The starting design is an antibody Fv modelled against a winged helix-turn-helix domain-containing protein from the TACK group.

Target sequence: MPRFPSWYIIYQILKGENRVMTEQEIYEKARAIDPMISISDVEKALMKLELNGKIRVYEGSKKGILNVELAEGTSFLTPDEE

Starting design: VH: EVQLQQSGPVLVKPGASVKISCKASGYGSRLRQVHWVRQSNGKSLEWIGRIFAVDGETSYKHNFKDKASLTVDKSSSTAYMELHSLTSEDSAVYYCARIQRDYWGQGTTLTVSS VL: QAVVTQESALTTSPGETVTLTCRSSTGAVTTSNNVNWVQEKPDHLFTGLIAGTSYRVPGVPARFSGSLIGDKAALTITGAQTEDEAIYFCALLISDLWVFGGGTKLTVL

Numbering runs sequentially along each chain, not by an antibody scheme. Heavy-chain CDR-H2 lies against the target helix bearing Lys44 and Met47, CDR-H1 reaches the target loop around Ser61, and the light chain meets target Leu51 and Arg56. All structures and outcomes here are computed, with nothing measured in a lab.

What does heavy-chain Ile99Gln, in CDR-H3, do in the first trial? It is predicted to improve binding, and the result becomes the template, the design on which further substitutions are made. Neither side chain holds a steady target contact. Heavy-chain Gln33 settles against target Met47 while heavy-chain Arg101 loses its salt bridge to target Glu50, so the contacts offer no clear explanation.

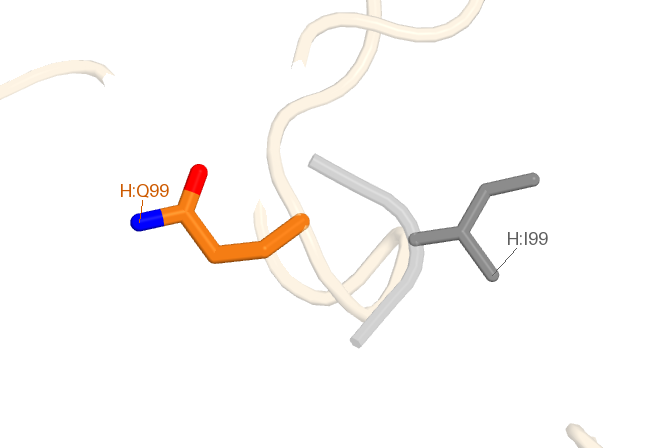
Heavy-chain Ile99Gln, with the old side chain gray and the new orange; target residues, blue in close-ups, are too distant to appear. These views use one predicted model apiece and draw its polar contacts as dashes; only those that persist from model to model count as bonds in the text.

How does heavy-chain Gln33Leu fare in CDR-H1? It ranks higher and is kept. Glutamine rests on target Met47 alone, whereas leucine also reaches target Leu51. A nonpolar side chain probably suits these hydrophobic neighbours, a helical turn apart, better than an amide does.

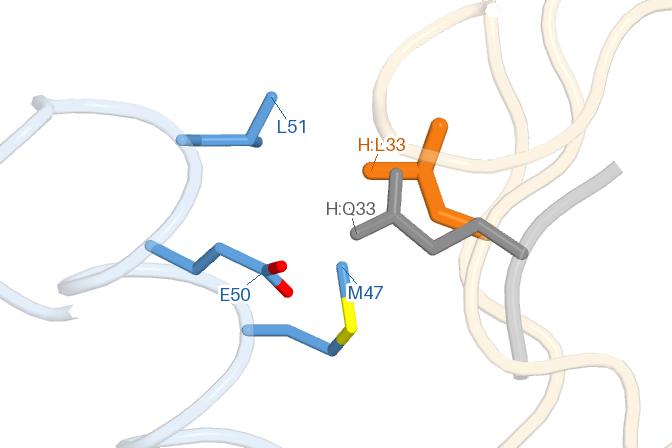
Heavy-chain Gln33Leu with target Met47, Glu50 and Leu51.

What about light-chain Tyr55Arg, in CDR-L2? Predicted affinity is lower, so the template stands. Both side chains lie against target Arg56, but arginine brings its own positive charge close, and repulsion is the likely cost.

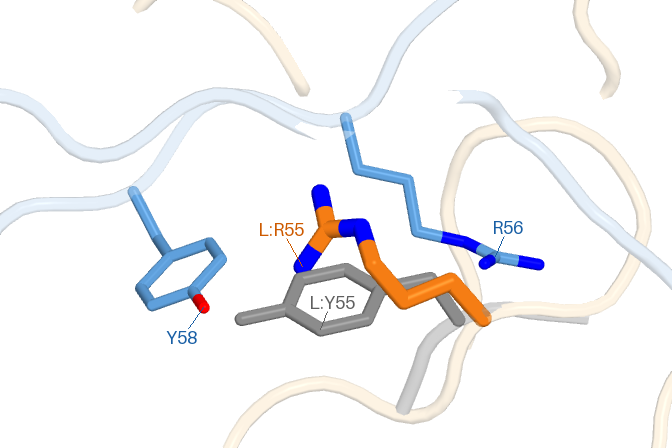
Light-chain Tyr55Arg beside target Arg56 and Tyr58.

What happens when heavy-chain Ala53Pro joins light-chain Tyr55Asn and Trp98Thr? The design is a better predicted binder, and all three carry forward. Asparagine stays against target Arg56, threonine gives up tryptophan's contact with target Leu51, and heavy-chain position 53 has no steady partner either way. Meanwhile, heavy-chain Arg50 reaches target Leu51 and heavy-chain Glu57 pairs with target Lys48. This trial alone cannot divide the credit.

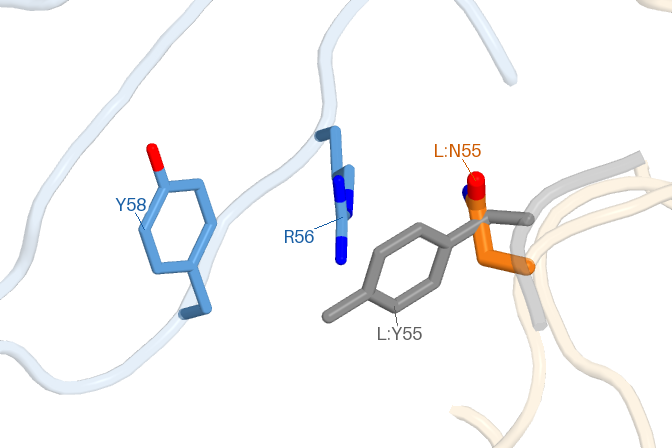
Light-chain Tyr55Asn beside target Arg56 and Tyr58.

How do heavy-chain Arg50Val and Val54Ile fare with light-chain Leu93Ser? They rank far lower and are dropped. The new valine loses arginine's contact with target Leu51, and serine only grazes that residue, where leucine rested on target Asn52. Isoleucine keeps the same target partners, Ser40, Glu43 and Lys44. Thinner packing near the helix end may be responsible, though no substitution is isolated.

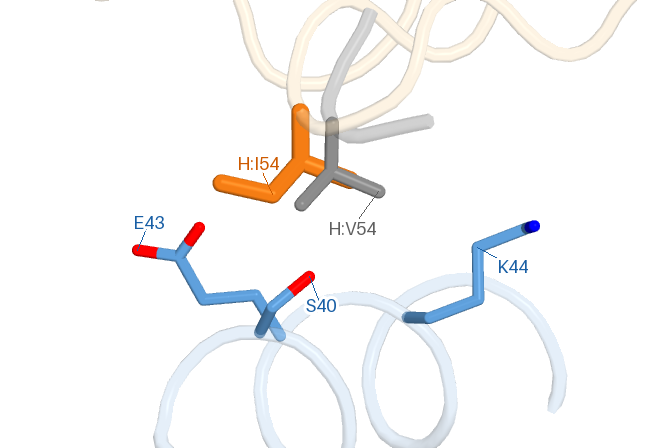
Heavy-chain Val54Ile with target Ser40, Glu43 and Lys44.

What comes of heavy-chain Gly28Tyr plus Val54Pro? The pair is predicted to impair binding and is not kept. Glycine only brushes target Glu59, while tyrosine lies against it and target Gly64 and Leu66. Proline trades target Ser40 for Met47. However, heavy-chain Arg32 loses target Met47 and heavy-chain Leu33 loses target Leu51, so disturbed packing may outweigh the additions.

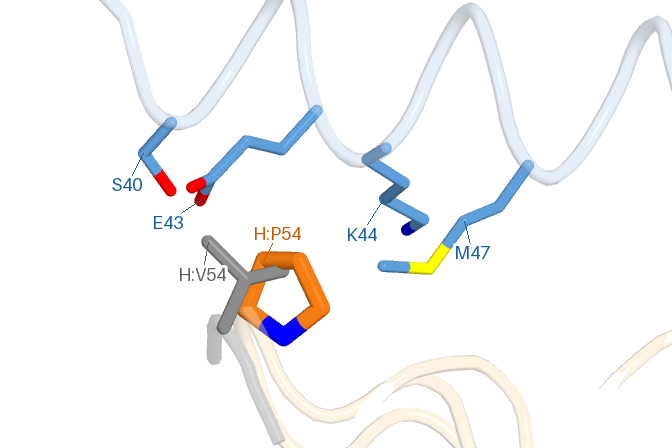
Heavy-chain Val54Pro with target Ser40, Glu43, Lys44 and Met47.

And heavy-chain Tyr27Ser with Arg101Leu? Predicted affinity is higher, and both enter the template. Serine merely skims target Ser61, giving up tyrosine's contact with target Lys63 and its hydrogen bond to the target Gly60 backbone. Heavy-chain position 101 has no steady contact before or after. The benefit may be indirect, since target Glu59 gains a salt bridge from heavy-chain Arg32 and a hydrogen bond from heavy-chain Gln99.

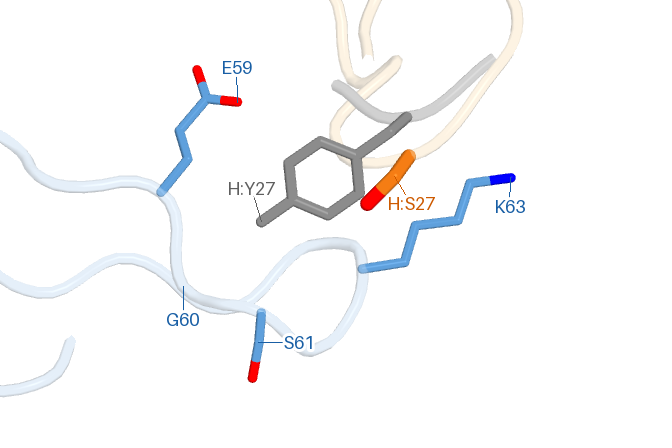
Heavy-chain Tyr27Ser near target Glu59, Gly60, Ser61 and Lys63.

What follows from heavy-chain Arg30Ile with light-chain Ser32Met and Asn55Phe? This is a poorer predicted binder, and the template stays. Isoleucine loses all of arginine's contacts, including salt bridges to target Glu23 and Glu43. Methionine and phenylalanine touch target Lys54 and Arg56, respectively, but lack the earlier hydrogen bonds. Nonpolar groups seem a poor exchange at these charged sites, although their separate costs are unknown.

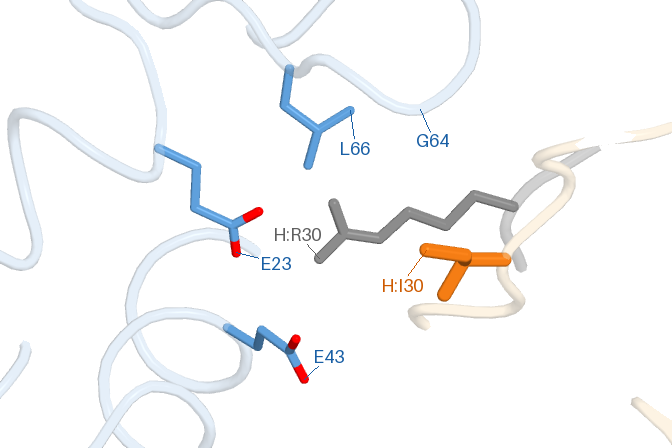
Heavy-chain Arg30Ile with target Glu23, Glu43, Gly64 and Leu66.

What if light-chain Thr98Trp restores the original CDR-L3 residue? The design ranks lower, so threonine remains. Tryptophan regains target Leu51, but heavy-chain Arg50 loses it, and heavy-chain Gln100 loses its hydrogen bond to the target Glu50 backbone. The bulky ring may make its contact at its neighbours' expense.

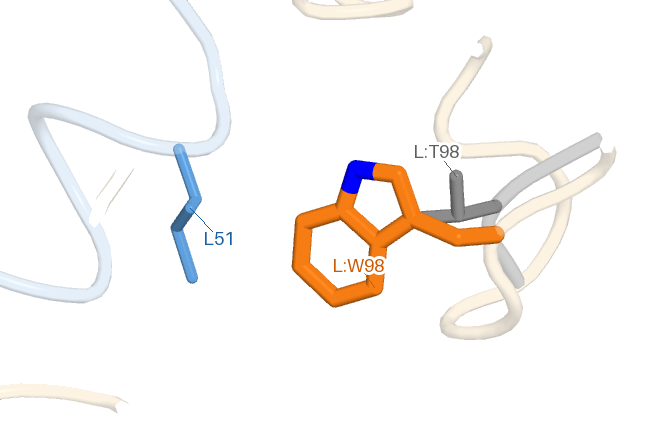
Light-chain Thr98Trp beside target Leu51.

How does the template respond to heavy-chain Phe52Leu and light-chain Asn55Thr? Predicted affinity falls, and neither is kept. Phenylalanine spans target Lys44, Met47 and Lys48, whereas leucine only grazes the first two. Threonine loses asparagine's hydrogen bond to target Arg56 and scarcely reaches it. Either loss could matter.

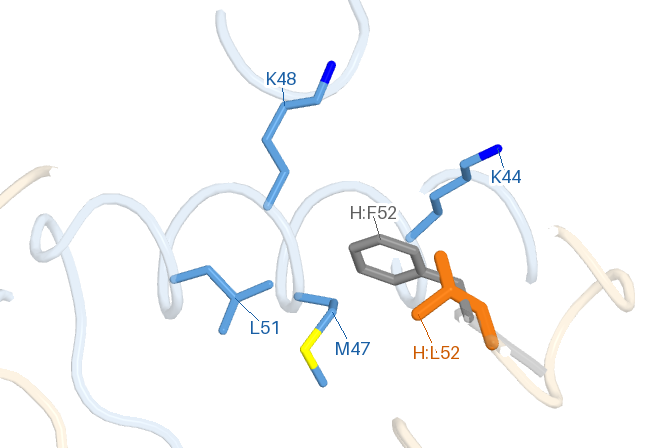
Heavy-chain Phe52Leu with target Lys44, Met47, Lys48 and Leu51.

What does light-chain Asn34Asp do in CDR-L1? It ranks about the same, leaving the template as it is. Aspartate still rests on target Leu51, but loses the hydrogen bond to that residue's backbone and the contact with target Gly53. A carboxylate cannot donate a hydrogen bond as an amide can, yet here that apparently costs little.

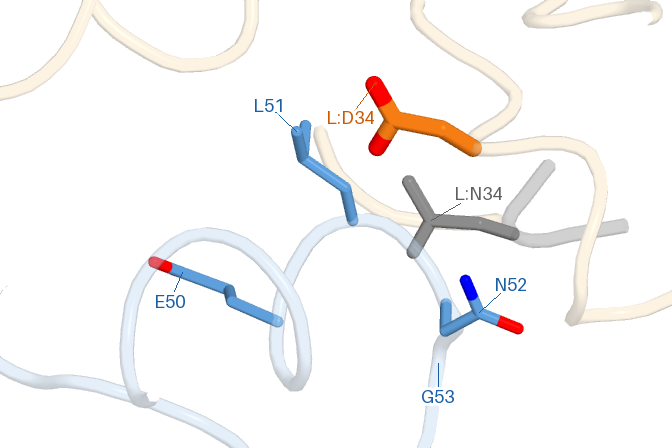
Light-chain Asn34Asp with target Glu50, Leu51, Asn52 and Gly53.

What about heavy-chain Phe52Ala with light-chain Thr30Gly and Asn55Gly? Together they are predicted to impair binding and are set aside. Alanine keeps target Met47 but loses the flanking lysines. Light-chain Gly55 lacks the hydrogen bond to target Arg56, and light-chain position 30 has no steady contact in either form. Lost packing and hydrogen bonding plausibly contribute, and glycines may also loosen the loops.

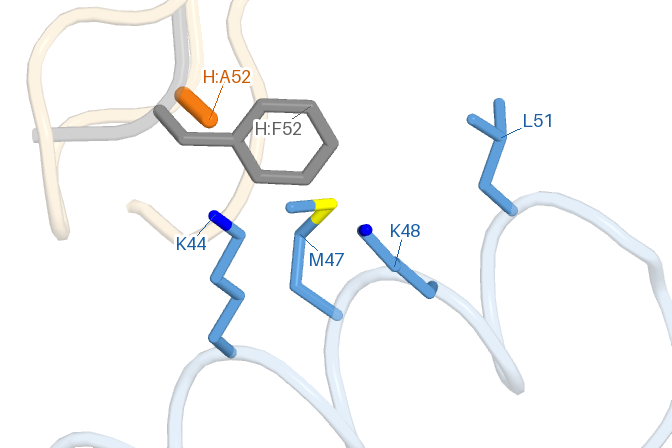
Heavy-chain Phe52Ala with target Lys44, Met47, Lys48 and Leu51.

How does heavy-chain Phe52Asp fare alone? It gives a far poorer predicted binder, so phenylalanine stays. Aspartate forms a salt bridge with target Lys44 but loses the ring's broad contact along the helix, and heavy-chain Arg32 parts from target Met47 and Glu59. Lysines have long hydrocarbon stems, and covering these and the methionine appears to be worth more here than pairing a charge.

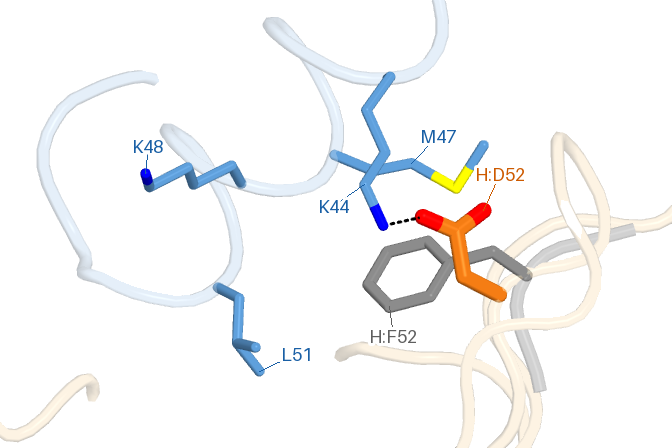
Heavy-chain Phe52Asp with target Lys44, Met47, Lys48 and Leu51.

What is the effect of heavy-chain Ser29Ala, in CDR-H1? Predicted affinity hardly moves, and the template keeps serine. Neither residue steadily touches the target, so the hydroxyl seems to contribute little.

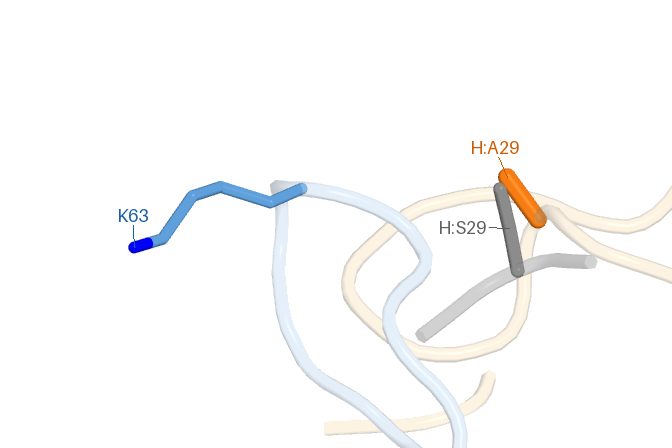
Heavy-chain Ser29Ala near target Lys63.

And heavy-chain Ser27Leu, in the same loop? It ranks roughly level and is not adopted. Serine's glancing contact with target Ser61 disappears and leucine finds no lasting partner, suggesting that the extra hydrophobic bulk goes unused.

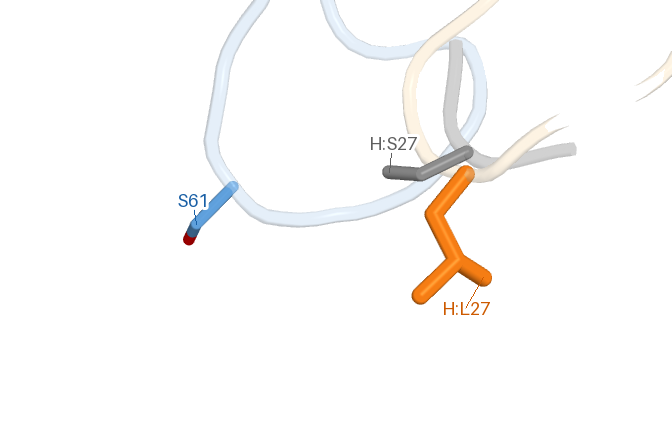
Heavy-chain Ser27Leu near target Ser61.

What does light-chain Ser32Asn bring to CDR-L1? Predicted binding is essentially unchanged, and serine stays. Both side chains hydrogen-bond to target Lys54, so either small polar residue appears to serve.

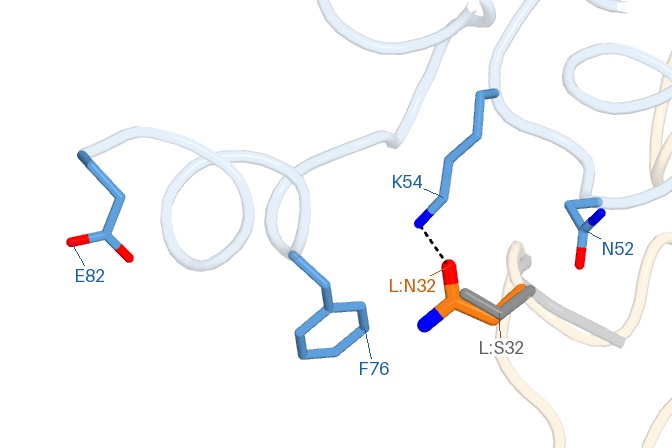
Light-chain Ser32Asn with target Asn52, Lys54, Phe76 and Glu82.

The best design overall is the template from the seventh trial, which ranks far higher than the start and has a confidently predicted interface. It carries heavy-chain Tyr27Ser, Gln33Leu, Ala53Pro, Ile99Gln and Arg101Leu, with light-chain Tyr55Asn and Trp98Thr.

Final design: VH: EVQLQQSGPVLVKPGASVKISCKASGSGSRLRLVHWVRQSNGKSLEWIGRIFPVDGETSYKHNFKDKASLTVDKSSSTAYMELHSLTSEDSAVYYCARQQLDYWGQGTTLTVSS VL: QAVVTQESALTTSPGETVTLTCRSSTGAVTTSNNVNWVQEKPDHLFTGLIAGTSNRVPGVPARFSGSLIGDKAALTITGAQTEDEAIYFCALLISDLTVFGGGTKLTVL

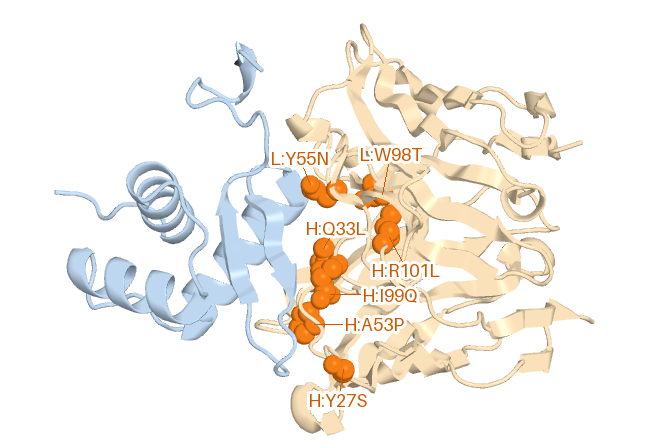
The whole final complex, with the target pale blue, the binder pale orange and side chains that differ from the start as orange spheres.

Against this target, the predictions favor nonpolar cover for the helix face running from Lys44 to Leu51. Heavy-chain Phe52 supplies a broad aromatic ring and heavy-chain Leu33 bridges target Met47 and Leu51, each supported by a single substitution. Threonine is preferred to tryptophan at light-chain position 98, perhaps because it leaves room for heavy-chain Arg50, which joins light-chain Leu93 against target Leu51.

Around that patch, the predictions favor complementary charges and hydrogen bonds, though this evidence comes from modelled contacts and combined substitutions. Heavy-chain Arg30 pairs with target Glu23 and Glu43, heavy-chain Arg32 with target Glu50 and Glu59, and heavy-chain Arg98 and Gln99 with target Glu59. Heavy-chain Asp55 and Glu57 meet the helix's lysines, while the small polar light-chain Ser32 and Asn55 engage target Lys54 and Arg56.

The predictions disfavor shrinking or charging heavy-chain position 52, placing a positive charge beside target Arg56, and replacing the polar rim with hydrophobic groups. A new contact is best judged together with the neighbouring contacts lost as it forms.